# Side-chain chemistry at an antibody interface with NirD

A protein surface made largely of loops presents a mixed chemical problem. Charged side chains and exposed backbone lie beside nonpolar patches, and a binder must cover those patches while compensating the polar groups for the water it displaces. An antibody Fv faced such a site on NirD, the small subunit of nitrite reductase from Gammaproteobacteria.

Target sequence: MSWQHVCTRQDLVAGGGVAALVDGEQVALFYLPDQSPPLYAIGNRDPIGGANVLSRGIVGDVSGELVVASPLYKQHFSLLTGVCLEQGDVAVPVWEVKLDGDKVSLRPPAAALNRTGT

Starting Fv: VH: EVQLLESGGGLVQPGGSLRLSCAASGFTFSDDTMSWVRQAPGKGLEWVSSIFYYRGFEYYADSVKGRFTISRDNSKNTLYLQMNSLRAEDTAVYYCARVGYPNIYIIIPGDVWGQGTTVTVSS VL: QAVLTQPASLSASPGASASLTCTLRSGFSVGYHPIYWYQQKPGSPPQYLLRYLSDSDKQQGSGVPSRFSGSKDASANAGILLISGLQSEDEADYYCMIAYGFRWVFGGGTKLTVL

Modelled complex:
């Protein structure tokens, strides 16, 4: 799978998320410029609530883990791993993300593709 | 067949160091989160550490934080546990465990386990 | 205080049922946590049995007989592993676990003896 250019640095919202569409999949892309790395990408669908809303969630920190709180029921999803902290068997896919100059690119996560092939 | 095989256990003095390895086969190692779980003689299971498949984010039990380092080499399909400043309380069988992902939204901790490798910390 | 508490041992007869409890410490609500269960026979690594959040959100491990099932007792703040139709090969140690992300907390285990 190859890298897809989805936006530029100027399209990012510092401290928050934007939604991107990549091959029919909605991805929540978060820009945290005071973090290293500064970019995180997870699936936009909240699987507990069943809607594409995570890009609109509030970014925070729970016990040292960077998270987004879903707008639906306030569950916290790790920006690092996609795992729901409150329901530890639930996760959203993590997308590979890079910043090359001003270009933001996403790559379909091989792990997520393998898991959806059931 | 998915297989996990630990090695590198042995006898070591308190304060010493040891590096455990877990060789993985039968699955795409680079796609999966991996963990170490230990079991002291005659005791229960204790989670030690996990490493996420993307960017290598690491999680540690409080009892080992600062002394143990989890790592992985995806080119060798191998998980590692570097154990420093070992104590008698670290004596255990150390298991390598995979975190299973039956679909994109569900995880199963320890869906596959290795046979374990024994670490003994004794004078 | 331990986060998860299991009785150290339990005995039951072949053909009977065993109910293994896993009690969460005050401050944790069993209703919010999927409870994972593992079986360990002497000299062997643990094996995943099942997870239980609710009757509508549960999962059986591959090859695990249907006589193993999960439930919860909310009034006792406990997860329960039910083993019906006990067989001699069910004699093992059983561990419950809850996860907070990739941090795992196991109970102390119950040794089940099938007489």
């Amino acid at each position: 799978m190859s890298w897809q250019h989805v936006c530029t640095r100027q399209d990012l919202v510092a401290g928050g998320g934007v939604a991107a569409l990549v091959d029919g999949e909605q991805v929540a892309l978060f820009y945290l410029p005071d973090q290293s790395p500064p970019l995180y990408a997870i699936g936009n669908r909240d699987p507990i609530g069943g809607a594409n809303v995570l890009s609109r969630g509030i970014v925070g920190d729970v016990s040292g883990e960077l998270v987004v709180a879903s707008p639906l029921y306030k569950q916290h999803f790790s920006l690092l791993t996609g795992v729901c902290l409150e329901q530890g068997d639930v996760a959203v896919p993590v997308w590979e993300v890079k910043l090359d100059g001003d270009k933001v690119s996403l790559r379909p996560p091989a792990a997520a593709l393998n898991r959806t092939g059931t | 067949e998915v297989q996990l095989l630990e090695s590198g256990g042995g006898l070591v003095q308190p304060g010493g160091s040891l590096r455990l390895s877990c060789a993985a086969s039968g699955f795409t190692f680079s796609d999966d989160t991996m963990s170490w779980v230990r079991q002291a003689p005659g005791k229960g299971l204790e989670w030690v550490s996990s490493i996420f498949y993307y960017r290598g984010f690491e999680y540690y039990a409080d009892s080992v934080k600062g002394r143990f380092t989890i790592s992985r080499d995806n080119s060798k399909n191998t998980l590692y546990l570097q154990m420093n400043s070992l104590r008698a309380e670290d004596t255990a069988v150390y298991y390598c465990a995979r975190v299973g992902y039956p679909n994109i939204y569900i995880i199963i901790p320890g869906d596959v386990w290795g046979q374990g490798t024994t670490v003994t910390v004794s004078s | 205080q331990a986060v998860l508490t299991q009785p150290a041992s339990l005995s039951a007869s072949p053909g009977a049922s065993a109910s293994l409890t896993c009690t969460l410490r005050s401050g944790f609500s069993v209703g919010y946590h999927p409870i994972y269960w593992y079986q360990q026979k002497p000299g062997s690594p643990p094996q995943y049995l099942l997870r239980y959040l609710s009757d509508s959100d549960k999962q059986q491990g591959s090859g695990v007989p249907s006589r193993f099932s999960g439930s919860k007792d909310a009034s006792a703040n406990a997860g329960i592993l039910l083993i019906s139709g006990l067989q001699s090969e069910d004699e093992a140690d059983y561990y419950c676990m809850i996860a907070y992300g990739f941090r795992w907390v196991f109970g102390g285990g119950t040794k089940l003896t099938v007489l």

All structures were computed, and every change in binding was a prediction rather than a measurement. Each trial compared one substitution with the reference, the best design up to that point. Antibody residues are marked HC (heavy chain) or LC (light chain), and unmarked residues belong to NirD. Numbering runs sequentially along each chain and follows no antibody scheme.

## The HC CDR2 edge

The first trial assessed HC Arg55Gly, and the variant was predicted to bind far less strongly than the starting reference. The arginine had rested against Pro37 of the target and hydrogen-bonded to the backbone of Leu39. Glycine offered no side chain for either role and may also have loosened the loop. The variant could not be placed reliably on NirD, so its contacts remained unknown.

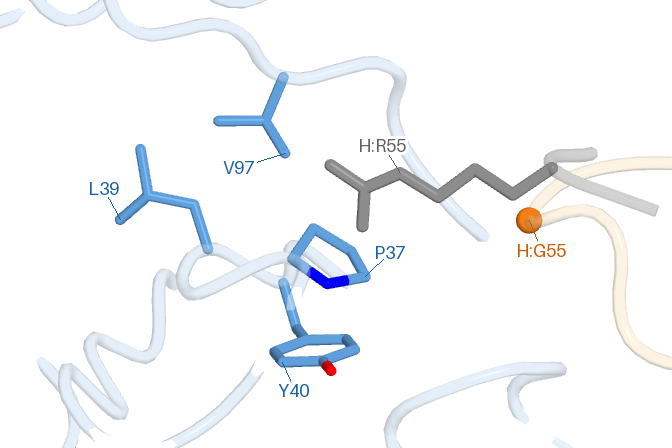
HC Arg55Gly is overlaid on the reference pose, with the old side chain in gray, the new residue in orange, and target Pro37, Leu39, Tyr40 and Val97 in blue. Dashes in these pictures mark polar contacts in a single prediction; the text goes by what most predictions agree on, which may be fewer bonds.

At the adjacent position, HC Tyr54Arg gave a much weaker predicted binder. The tyrosine had lain against Val94 and Glu96 and formed a hydrogen bond to the Val97 backbone. Again no dependable binding geometry emerged, but a flexible, charged chain was plausibly a poor replacement for a flat ring beside a valine.

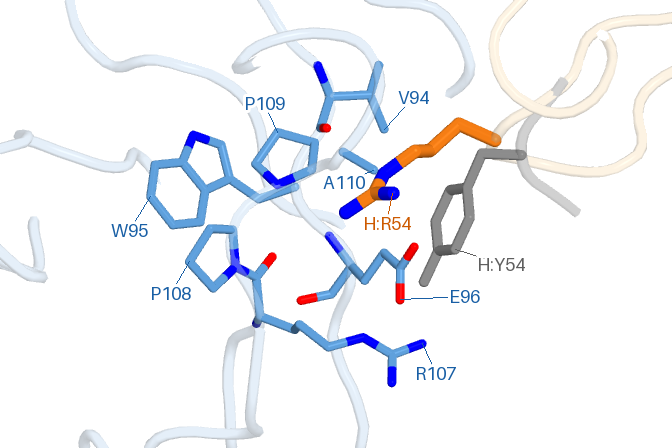
HC Tyr54Arg is overlaid on the reference pose near target Val94, Trp95, Glu96 and Pro109.

## LC CDR1 and the CDR2 loops

LC Pro34Ser, in CDR1, was expected to leave the antibody far better able to bind NirD. Proline had simply pressed against Asp89, whereas serine formed a hydrogen bond to it. A backbone-to-backbone hydrogen bond also appeared between LC Gly101 and Leu85. A small hydroxyl donor probably suited the carboxylate better than a ring with no donor at all. This variant became the reference.

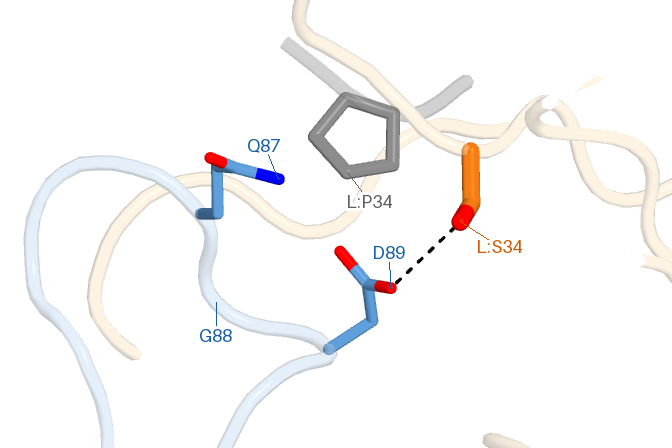
LC Pro34Ser is shown beside target Gln87, Gly88 and Asp89.

When LC Leu53Tyr in CDR2 was assessed, the variant was computed to bind less strongly than the new reference. Leucine had made no persistent contact with NirD, and tyrosine only grazed Gln87. Meanwhile, the backbone hydrogen bond from LC Tyr32 to Gln87 disappeared, as did the packing of HC Asp31 against Ala111. The larger residue apparently disturbed more than it contributed.

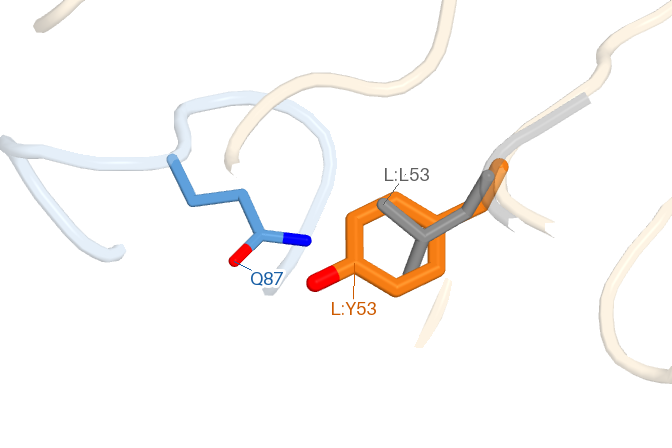
LC Leu53Tyr is shown with target Gln87.

As a variant of the same reference, HC Arg55Ile was a far weaker binder in the prediction. Here the arginine had touched Pro37, while isoleucine kept no lasting contact with the target. Its shorter, β-branched side chain probably lacked the necessary reach.

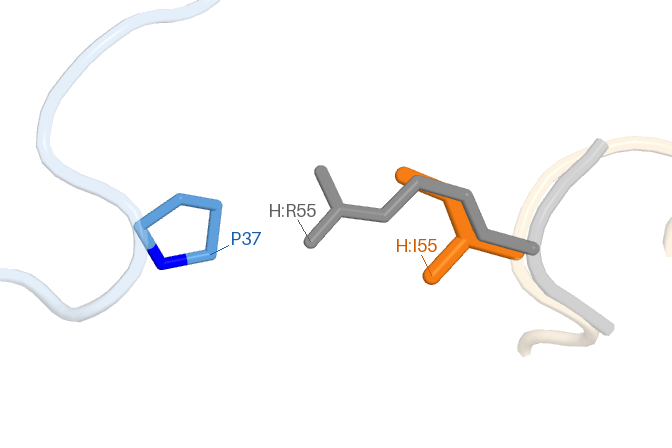
HC Arg55Ile is shown with target Pro37.

LC Ser34Met was predicted to leave the Fv less able to bind. Methionine lay against Asp89 without the serine's hydrogen bond. Although HC Ile107 gained contact with Gly88, the bond between LC Tyr32 and Gln87 was lost, and LC Asp57 came close to the similarly charged Asp89. As with proline, nonpolar contact seemed an inadequate substitute for a hydrogen-bond donor.

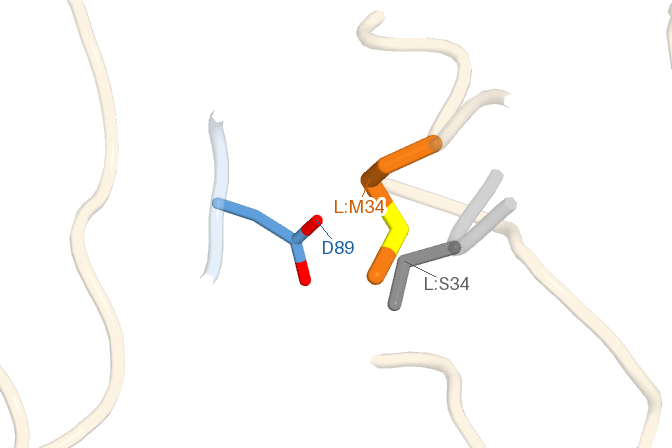
LC Ser34Met is shown beside target Asp89.

Binding was then evaluated for LC Ser34Asp, which was modelled as binding far less strongly than the reference. The substitution replaced the hydrogen bond with a carboxylate pressed against Asp89, making repulsion the likely cause. LC Tyr32 lost its bond to Gln87, and LC Ala99 lost both its backbone hydrogen bond and its packing with Gly88. A new contact between HC Ile104 and Ala112 did not compensate.

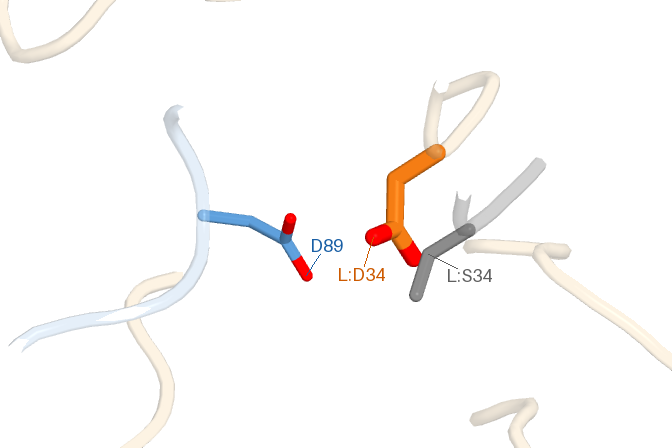
LC Ser34Asp is shown beside target Asp89.

In HC CDR2, the substitution HC Tyr54His produced a much weaker predicted binder. Histidine contacted Val94 and Glu96 just as tyrosine had in this reference, while HC Phe52 exchanged its contact with Val94 for one with Val83. These modest differences did not readily explain so large a loss. Together with the arginine result, they suggested that this position favored a more hydrophobic ring.

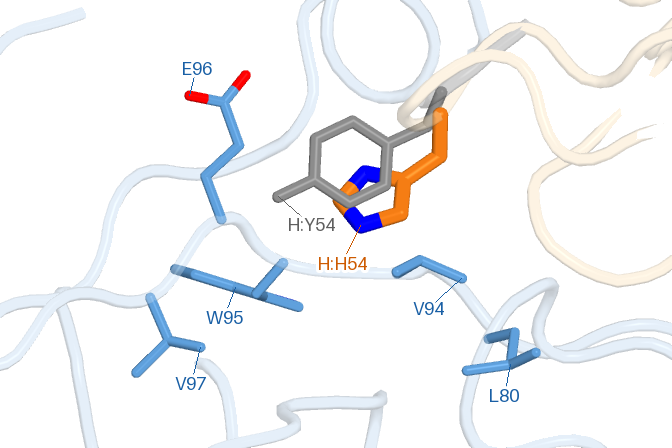
HC Tyr54His is shown among target Leu80, Val94, Trp95, Glu96 and Val97.

## The CDR3 loops and neighboring LC CDR1

HC Tyr101Asp, in CDR3, was expected to make the antibody less able to bind NirD. Tyrosine had packed against Arg115; aspartate preserved contact and added a salt bridge. An ion pair must repay the cost of stripping water from its charges, however, and this one may have been worth less than a broad aromatic surface against the arginine.

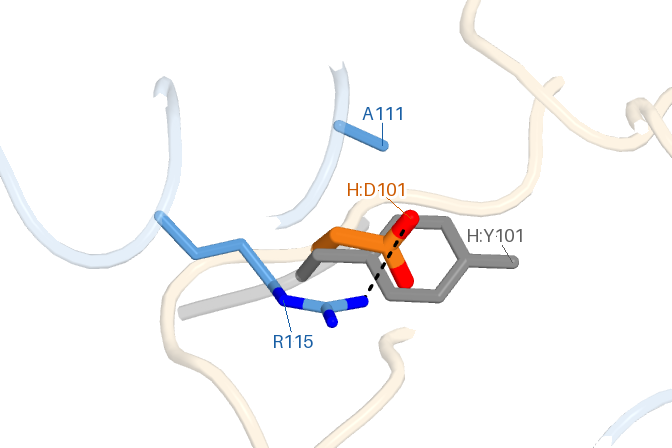
HC Tyr101Asp is shown with target Ala111 and Arg115.

The next trial assessed LC Ala99Met in CDR3, and computed binding was weaker than that of the reference. Alanine had fitted against Gly88 and Asp89, with its backbone hydrogen-bonded to that of Gly88. Methionine retained only the packing against Gly88. Its bulk probably prevented the close approach that the backbones required.

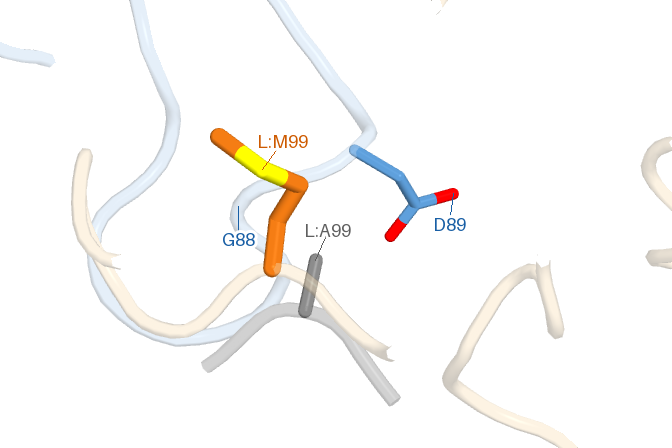
LC Ala99Met is shown beside target Gly88 and Asp89.

LC His33Tyr, in CDR1, was also a weaker predicted binder than the reference. Both histidine and tyrosine made only glancing contact with Glu86, so the contacts did not account for the difference.

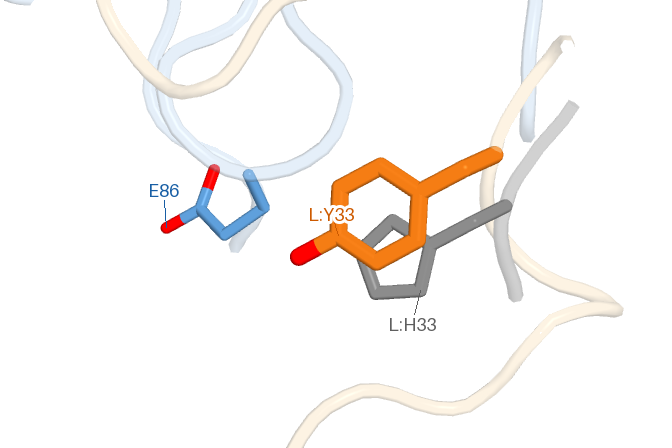
LC His33Tyr is shown with target Glu86.

LC Phe102His, in CDR3, was predicted to leave the Fv better able to bind. Phenylalanine had contacted Glu65, Ser78, Val83 and Leu85. Histidine kept Glu65 and Val83, gave up the others, and both packed against Thr81 and hydrogen-bonded to it. A ring with polar atoms apparently suited this partly polar patch. The variant, which retained LC Ser34, became the reference.

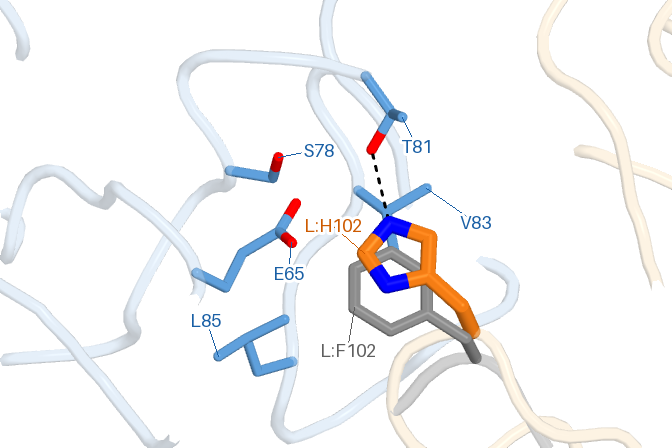
LC Phe102His is shown among target Glu65, Ser78, Thr81, Val83 and Leu85.

## The HC face of the interface

On assessment, HC Phe57Tyr in CDR2 was predicted to bind about as strongly as the reference. Either ring rested on Leu80, and the added hydroxyl found no evident partner on NirD. Phenylalanine was retained.

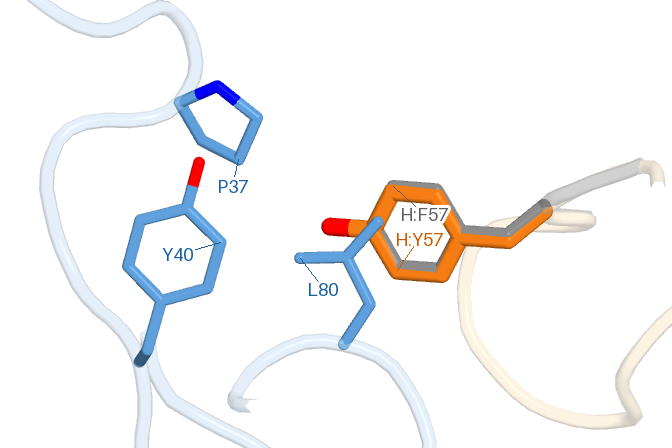
HC Phe57Tyr is shown with target Pro37, Tyr40 and Leu80.

HC Arg55Phe was computed to be a weaker binder than the reference. Phenylalanine maintained contact with Pro37 but could not reproduce the hydrogen bond that arginine made to the Leu39 backbone in this design. The penalty was milder than those seen earlier with glycine and isoleucine, consistent with a role for both reach and hydrogen bonding.

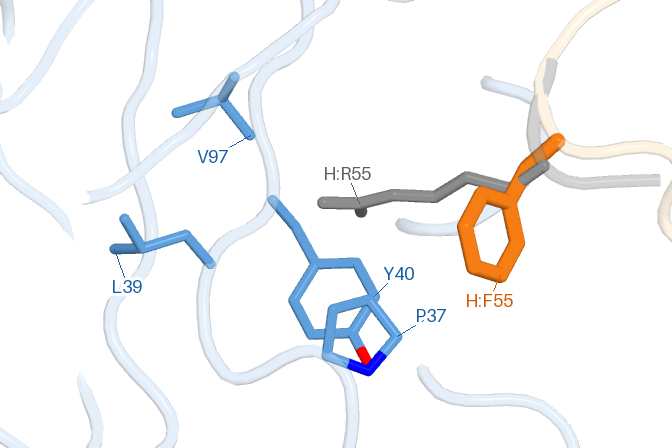
HC Arg55Phe is shown with target Pro37, Leu39, Tyr40 and Val97.

HC Tyr54Phe was expected to leave the antibody better able to bind its target. Removing the hydroxyl sacrificed the hydrogen bond to the Val97 backbone, but the ring now contacted Trp95 and Pro109 as well as Val94 and Glu96. Nearby, HC Phe57 gained contact with Thr81, while HC Phe52 parted from Val94 and HC Arg55 from Pro37. The nonpolar ring may have been free to settle more fully into this patch, an interpretation that also fitted the arginine and histidine results. The substitution was carried into the reference.

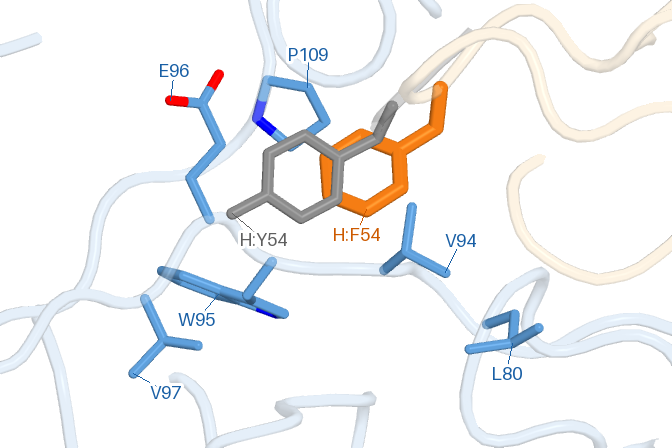
HC Tyr54Phe is shown among target Val94, Trp95, Glu96, Val97 and Pro109.

Binding was next assessed for HC Ile104Pro in CDR3, and the prediction roughly matched that of the reference. Isoleucine had packed against Pro93, whereas proline merely brushed Ala91, Val92 and Pro93. HC Tyr53 also lost its hydrogen bond to Arg115. The contacts did not explain why these losses were tolerated, and isoleucine was kept.

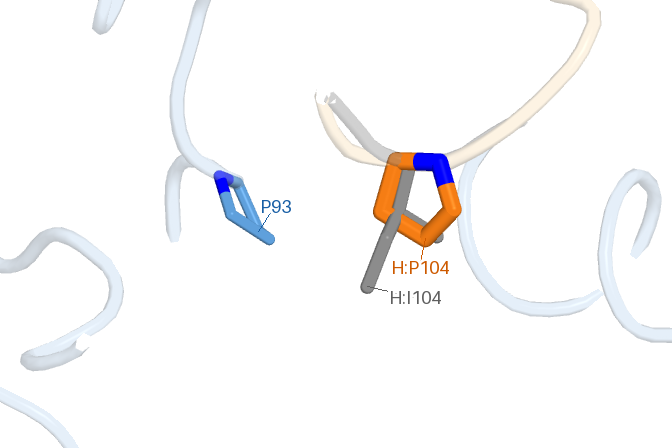
HC Ile104Pro is shown beside target Pro93.

As a variant of the reference, HC Tyr101Gly was a far weaker predicted binder. Glycine made a backbone hydrogen bond to Arg115, but the ring's packing was gone. Arg115 also lost its backbone hydrogen bond with HC Asp31, along with its packing and hydrogen bond with HC Tyr53. Taken with the aspartate result, this suggested that HC Tyr101 helped to position the arginine for its other partners.

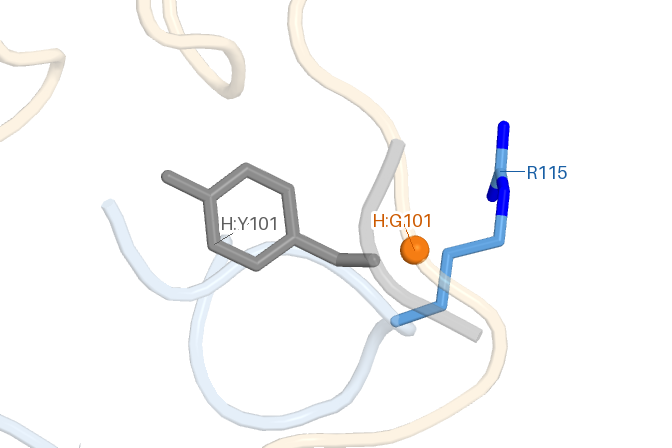
HC Tyr101Gly is shown beside target Arg115.

## The interface as a whole

The best design combined LC Pro34Ser, LC Phe102His and HC Tyr54Phe. Its interface was modelled with confidence, and it was predicted to bind far more strongly than the starting Fv.

Final Fv: VH: EVQLLESGGGLVQPGGSLRLSCAASGFTFSDDTMSWVRQAPGKGLEWVSSIFYFRGFEYYADSVKGRFTISRDNSKNTLYLQMNSLRAEDTAVYYCARVGYPNIYIIIPGDVWGQGTTVTVSS VL: QAVLTQPASLSASPGASASLTCTLRSGFSVGYHSIYWYQQKPGSPPQYLLRYLSDSDKQQGSGVPSRFSGSKDASANAGILLISGLQSEDEADYYCMIAYGHRWVFGGGTKLTVL

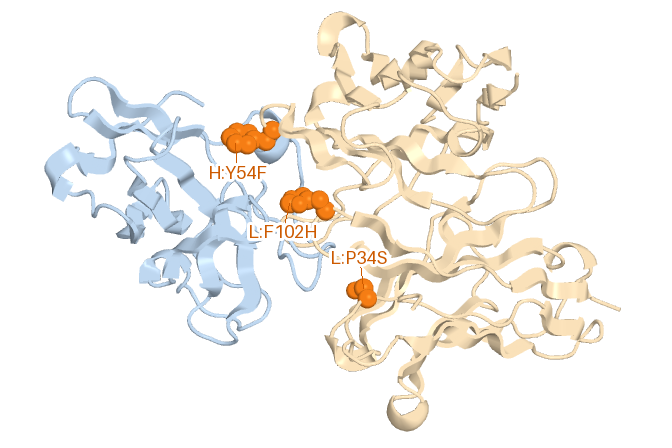
The final complex is shown with NirD in pale blue, the Fv in pale orange, and the side chains that differ from the start as orange spheres.

Along the target loop from Leu85 to Asp89, the predictions favored small residues that permitted close hydrogen bonding: serine as a donor at LC 34 and alanine at LC 99. Added bulk was unfavorable at either position, and a negative charge facing Asp89 was especially costly. Tyrosine was also best avoided at the marginal positions LC 33 and LC 53.

Elsewhere, the predictions favored rings matched to their surroundings: histidine at LC 102 beside Thr81, phenylalanine at HC 54 against Val94 and Pro109, and tyrosine at HC 101 against Arg115. Charged or more polar replacements at HC 54 and small ones at HC 101 were disfavored, even when the latter added a salt bridge or hydrogen bond. The long, hydrogen-bonding arginine at HC 55 was preferred to every alternative tried, although it had no steady contact in the final model. HC 57 accepted tyrosine and HC 104 accepted proline with little predicted change.